The starting design is a nanobody that lays its long CDR3 loop across a largely nonpolar surface of a GST N-terminal domain-containing protein from Marasmius oreades. Nothing here has been measured: the structures and the effects on binding are all computed predictions.

Target sequence: MITVYDLGPSKLPEHLGGSPYTRKVIFSLNYKKLPFKVSFLTFSEIERTAKSIGAPPTTTHPDGSPKYTVPFIQDSSTGKSISDSLLIAEYLDKAYPTTPKLVPEGTRVLQAVFADAVTAKVRYALTSAFIPKFLEWFSPEFLAEIEKRMGPPKLLSQEETKEVWAKGKKSFDELLSAYESAGVGKFVVGGDKPVFADLALAAMLSGVKIMFGDESEEWKDVSGWIGGRAGKVVEETLKYERV

Starting design: QVQLQESGGGLVQPGGSLRLSCAASGFTDDNYDDYWVRQAPEKGLEWVSTIDGLTGRTYYKDSVKGRFTVSRDNAKNTLYLQMNSLKPEDAAQYYCAKREGWLISVWTGNGVFDYRGQGTQVTVSS

Folding the sequences together gives this model.
């Protein structure tokens, strides 16, 4: 049994994940048709839970102290605990070799670079626009803990919010020339099946569809990004059902 | 190498003023929010003030609002905290800190600042 550790509790469906970083793992498990359960962690529980199950830190802070983050998993069938969504995807390919590959040979570096680029675009261009929905979808207890540690969230004006969405569109549309000039279909490695990098793109953008709603102006806008590829990859990925 | 160094602390009487400085080096982008946090003896870290790295908007803990002003001089790569009308409860070790945007830190579960200096002591005594 695979346990996925995610932020929460929240009102988001467990099969979609609360954190977009954890969503990369959940989408990977759905694509490979591997059963799992979700254990929700508050902000204060992440480090001690990771330590208690032997999930390694994902990196270090600049002062050298270990940095523990979601996602991490525990696979009771193998006795392994793994952190970091790409390392988890590689673990799943190795531990479950009859399932569809997320990281085919020769693609790891390219997939890591693409997924990192997508994450950077969200970080630099888009996160402030998500805050109001994040506040609606997460429990008061979780939010109170965060504010105590990090101060209140920054809320944008309506005009600032419009600018953030426009910056996000411009940033993601930078990917368009790479897709078009390469003649690539709908997936990063040019095939008819997704790989980890496609699931990572979907994980970062699916929150718009989920939290703002299918009929929202925000999702209608985002679904058109990258020449419509953002909408296509999110919608295709959401069709992979949890076992 | 990224470094933050605070200065400007000292002893002041109630009602007095101090200006703290935080020199930053090794930073190559403006995607970080700048924080002032403080810690009194045997207490946890307390958030004091933030400058949003993207918008430049400032935020303050209620108990310091109107008395403290955070600012940044980008040419000198320096963060400031002007502290006026100091009270005994403001006495603490003051740190500047940097963190990626609020929501990104939450999404990864990052409970610590990405960068924090060694701090500078503010003492308020009559």

Residues are numbered sequentially along each chain, without an antibody numbering scheme. In CDR3, Trp102, Leu103 and Val106 gather around the target's Phe134, while Trp107 lies against the target's Pro20 and Tyr21. Beside them, the binder's Asp33 and Asp52 form salt bridges with the target's Lys154. Each design makes one replacement in the parent sequence, the best found up to that point.

## Design 1: D33A

D33A is likely a setback. Asp33 in CDR1 pairs with the target's Lys154, whereas alanine has neither the charge nor the reach to do so, and the variant cannot be placed reliably on the target. The salt bridge may help orient the binder. Asp33 stays.

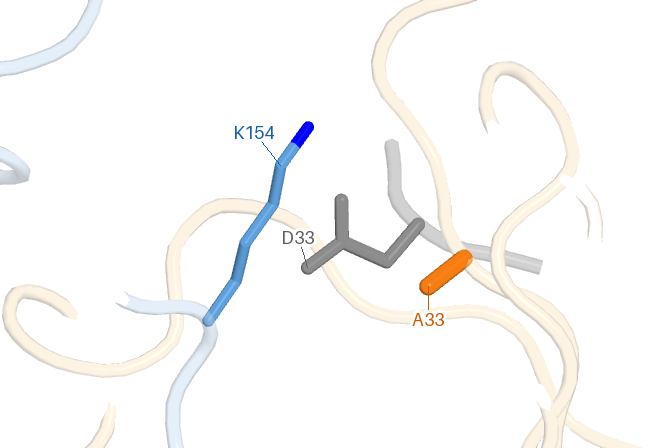
D33A beside the target's Lys154, with the old side chain in gray, the new one in orange and the target in blue. Only one of the repeated predictions is pictured each time, with dashes for its possible hydrogen bonds; the description keeps to bonds found in a majority of the models.

## Design 2: V112G

Relative to the parent sequence, V112G is predicted to strongly favor complex formation. Val112 in CDR3 rests against the target's His61; glycine gives up that contact and only grazes the target's Lys67. Elsewhere, the binder's Tyr32, Asp33 and Gly53 gain hydrogen bonds to the target's Tyr124, while Trp107 loses touch with the target's Val122. Exchanging a branched residue for flexible glycine may let the whole binder settle differently. V112G is carried forward.

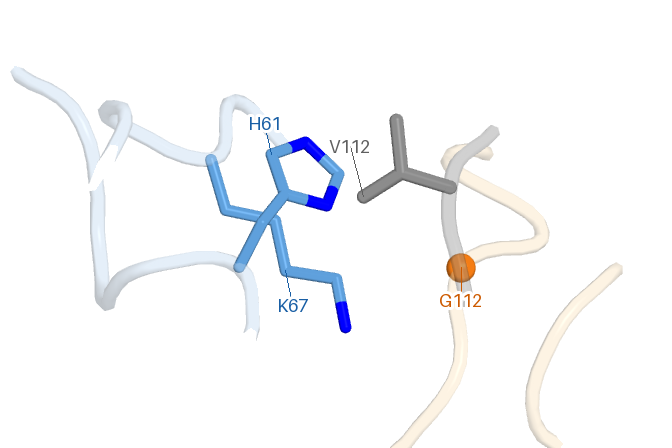
V112G with the target's His61 and Lys67.

## Design 3: T55Y

Introduced into the parent sequence, T55Y produces no net change in predicted binding. Thr55 in CDR2 contacts the target's Glu160. Tyrosine keeps that contact, reaches the target's Leu156 and hydrogen-bonds to its Glu163. These additions may only repay the cost of immobilizing and desolvating a larger side chain. Thr55 is retained.

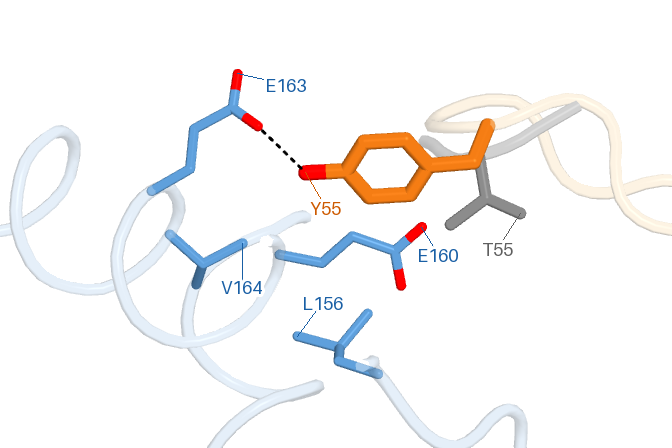
T55Y with the target's Leu156, Glu160 and Glu163.

## Design 4: W107L

W107L seems to hurt binding in the modelled complex. Trp107 donates a hydrogen bond to the backbone of the target's Gly18 and touches its Ser19, Pro20, Tyr21, Thr127 and Phe130. Leucine keeps a backbone hydrogen bond to Ser19, stays against Pro20 and Tyr21, and picks up the target's Phe134, but loses Gly18, Thr127 and Phe130. It lacks both the breadth of the indole ring and its donor nitrogen, which plausibly explains the loss. The parent sequence stands.

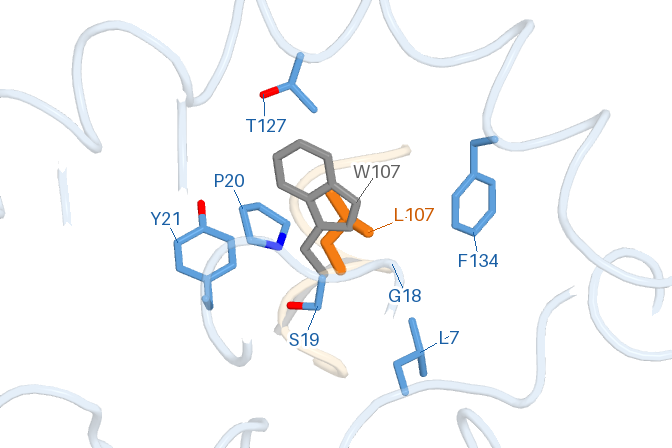
W107L with the target's Gly18, Ser19, Pro20, Tyr21, Thr127 and Phe134.

## Design 5: W102Y

Once W102Y is introduced, the nanobody is expected to bind more weakly. Trp102 sits among the target's Ile131, Phe134, Ile146, Met150, Pro152 and Pro153, and hydrogen-bonds to the backbone of its Gly151. Tyrosine preserves most of this packing but loses Pro152 and the hydrogen bond; several CDR1 and CDR2 contacts with the target's Tyr124 also lapse. The site appears to reward tryptophan's combination of a wide ring and a well-placed donor. Trp102 stays.

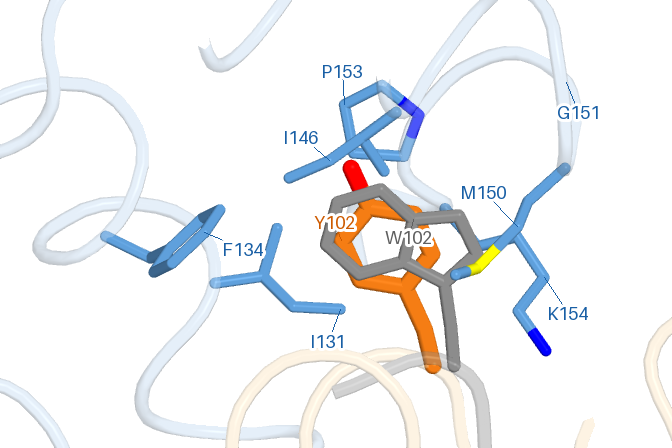
W102Y with the target's Ile131, Phe134, Ile146, Met150, Gly151 and Pro153.

## Design 6: N31D

When evaluated, N31D hurts predicted binding. Both asparagine and aspartate at this CDR1 position lie against the target's Tyr124. With aspartate, however, the binder's Tyr32, Asp33 and Gly53 lose their hydrogen bonds to that tyrosine, although Asp114 gains a salt bridge to the target's Lys67. A carboxylate may be costlier than a neutral amide to shield from water against an aromatic ring. The replacement is dropped.

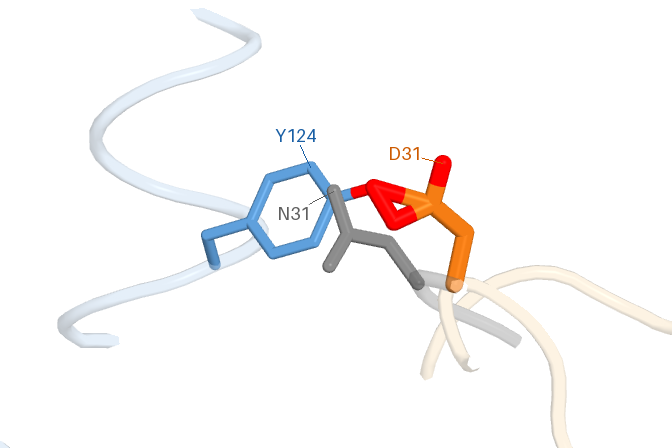
N31D with the target's Tyr124.

## Design 7: L54K

L54K is likely an improvement. Leu54 in CDR2 touches the target's Tyr124 and Ala125, and its backbone hydrogen-bonds to Tyr124. Lysine gives up these contacts and comes near the target's Lys167, a like charge, so the local chemistry does not explain the gain.

A shift in seating may contribute: the binder's Trp47 gains a backbone hydrogen bond with the target's Lys148, and Glu100 of CDR3 comes against Tyr124. The hydrogen bonds to Tyr124 lost with N31D disappear here too, suggesting that they are dispensable. L54K joins V112G in the parent sequence.

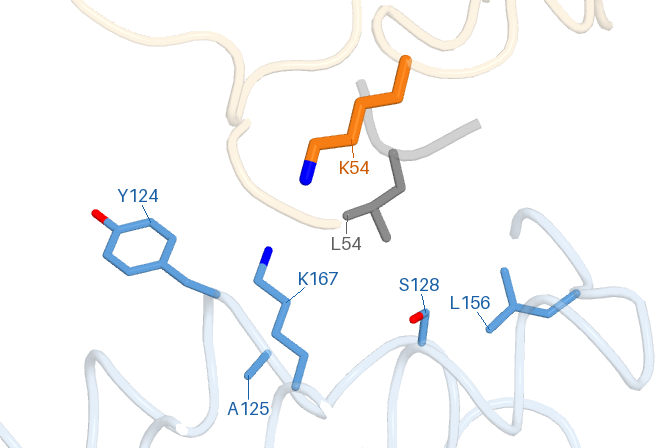
L54K with the target's Tyr124, Ala125 and Lys167.

## Design 8: R99I

Relative to the parent sequence, R99I seems to leave predicted complex formation unaffected. Arg99 in CDR3 lies along the target's Met150 and hydrogen-bonds to its backbone, whereas isoleucine scarcely reaches it. The binder's Tyr35 takes up both kinds of contact, which may compensate, though its Val106 loses touch with Met150. R99I is not kept.

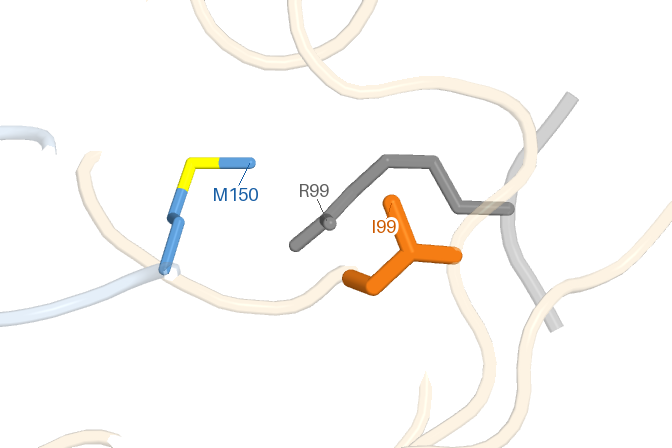
R99I with the target's Met150.

## Design 9: N31S

Placed in the parent sequence, N31S produces no net change in computed binding. In this parent, Asn31 only brushes the target's Tyr124, and serine makes no lasting contact. With so little to lose, the position apparently tolerates a small, neutral side chain. Asn31 remains.

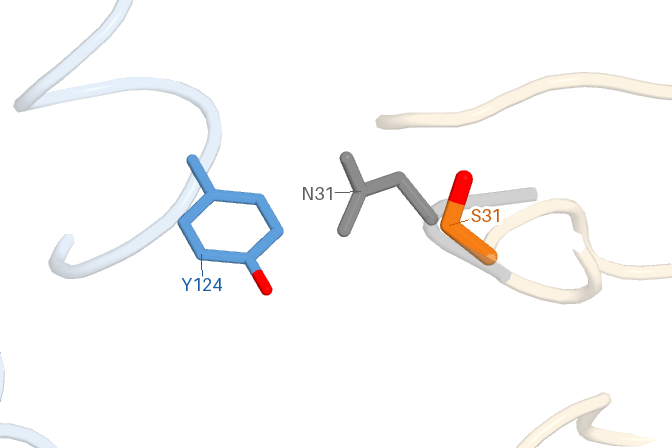
N31S with the target's Tyr124.

## Design 10: Y115F

Y115F seems not to matter for predicted binding. At the end of CDR3, either ring makes only glancing contact with the target's Pro62, so the tyrosine hydroxyl probably contributes little. The parent sequence is unchanged.

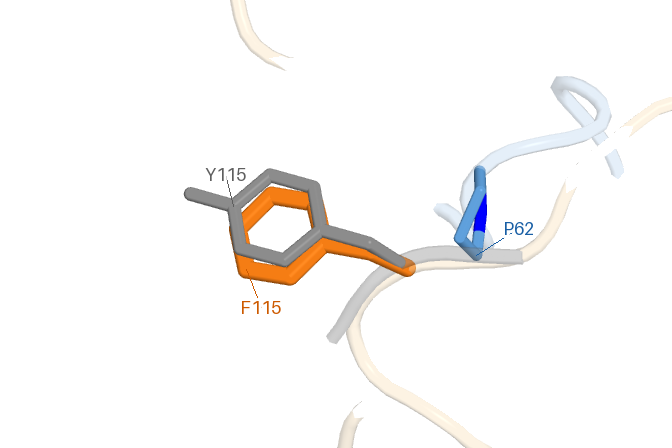
Y115F with the target's Pro62.

## Design 11: L103F

Once L103F is introduced, the nanobody is predicted to become a far weaker binder. Leu103 fits against the target's helical residues Thr127, Phe130, Ile131 and Phe134, and phenylalanine touches the same set. Elsewhere, the binder's Asp33, Glu100 and Arg116 lose packing against the target's Lys154, Tyr124 and Pro62, respectively. The larger, rigid ring may wedge the surfaces apart: having the same neighbors does not guarantee the same fit. Leu103 stays.

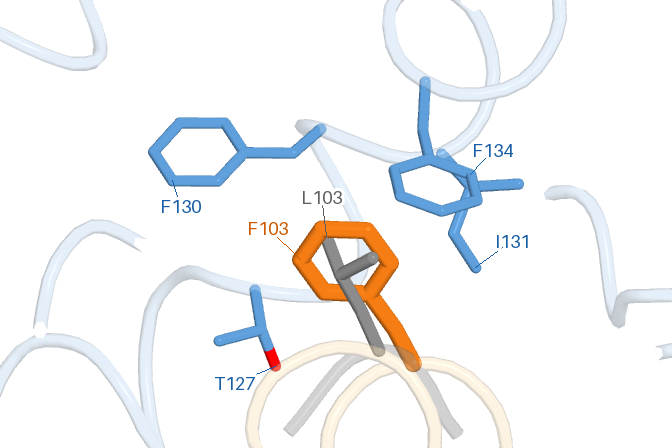
L103F with the target's Thr127, Phe130, Ile131 and Phe134.

## Design 12: R99L

On evaluation, R99L helps predicted binding. Leucine gives up arginine's hydrogen bond and close packing with the target's Met150, keeping only a light touch. Isoleucine does the same without benefit, so neither the contacts nor removal of the charge alone explains the gain. Leucine, which branches farther from the backbone, may better suit the conformation of CDR3. R99L is carried forward.

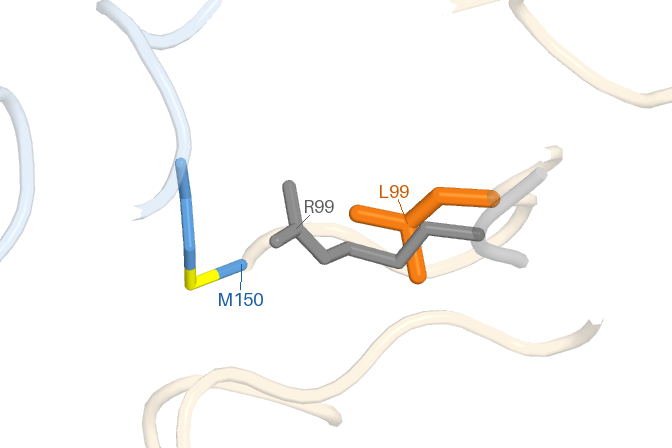
R99L with the target's Met150.

## Design 13: W107F

W107F is likely a setback. Like tryptophan, phenylalanine contacts the target's Pro20 and Tyr21 and hydrogen-bonds through its backbone to Ser19. It adds packing with Ser19 but trades the target's Phe130 for Phe134. An aromatic ring alone appears insufficient, and the longer reach of the indole may be what counts. Trp107 is retained.

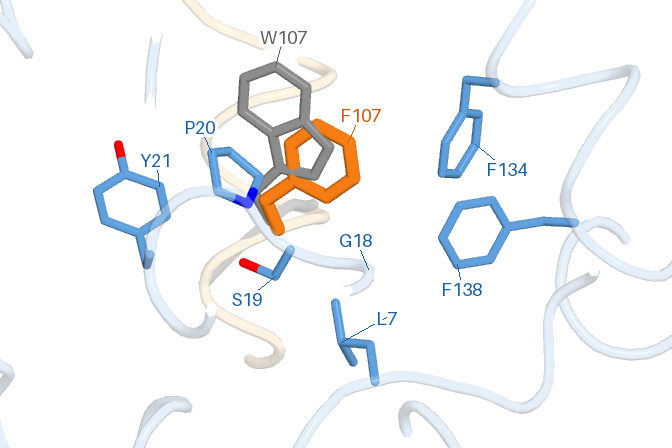
W107F with the target's Ser19, Pro20, Tyr21 and Phe134.

## Design 14: W107L

Relative to the parent sequence, which now includes L54K and R99L, W107L is predicted to disfavor complex formation. Leucine keeps tryptophan's contacts with the target's Ser19, Pro20 and Tyr21, but again exchanges Phe130 for Phe134. Every replacement tried here makes this exchange, supporting the inference that the side chain should span from Pro20 to Phe130. The parent sequence stands.

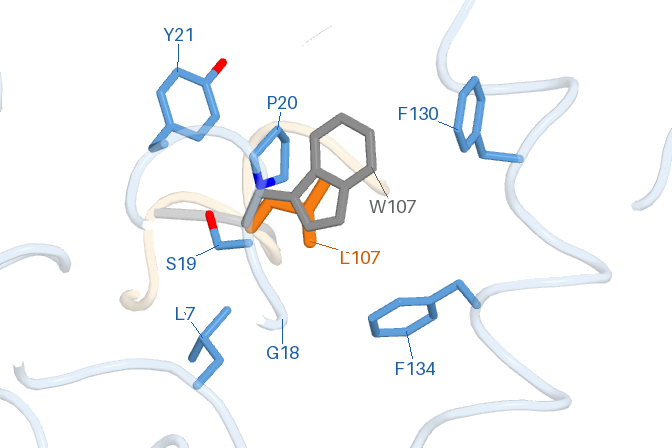
W107L with the target's Ser19, Pro20, Tyr21, Phe130 and Phe134.

## The resulting design

The best design combines V112G, L54K and R99L. It is predicted to bind far better than the starting design, and its interface is modelled with confidence.

Final sequence: QVQLQESGGGLVQPGGSLRLSCAASGFTDDNYDDYWVRQAPEKGLEWVSTIDGKTGRTYYKDSVKGRFTVSRDNAKNTLYLQMNSLKPEDAAQYYCAKLEGWLISVWTGNGGFDYRGQGTQVTVSS

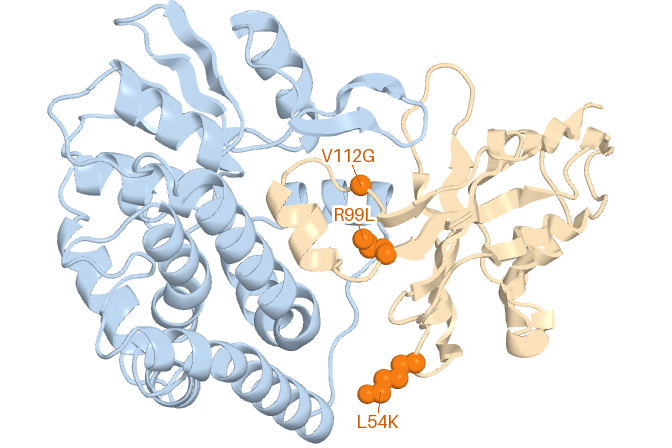
The whole final complex, with the target in pale blue, the binder in pale orange and the replacements V112G, L54K and R99L as orange spheres.

## What the target wants

The predictions favor a closely fitted hydrophobic CDR3. Binder position 102 prefers tryptophan, which covers a nonpolar patch and hydrogen-bonds to the target's Gly151. Position 103 prefers leucine against the target helix, and position 107 prefers tryptophan, reaching from the target's Pro20 to Phe130. Beside this core, the predictions favor keeping Asp33, which joins Asp52 in pairing with the target's Lys154.

The predicted gains come from binder positions that end up with little direct contact: glycine at 112 above all, then lysine at 54 and leucine at 99, for reasons that remain uncertain. Tyrosine at 55, serine at 31 and phenylalanine at 115 make little difference. The predictions argue against smaller side chains at 102 and 107, alanine at 33, aspartate at 31 and, especially, the bulk of phenylalanine at 103.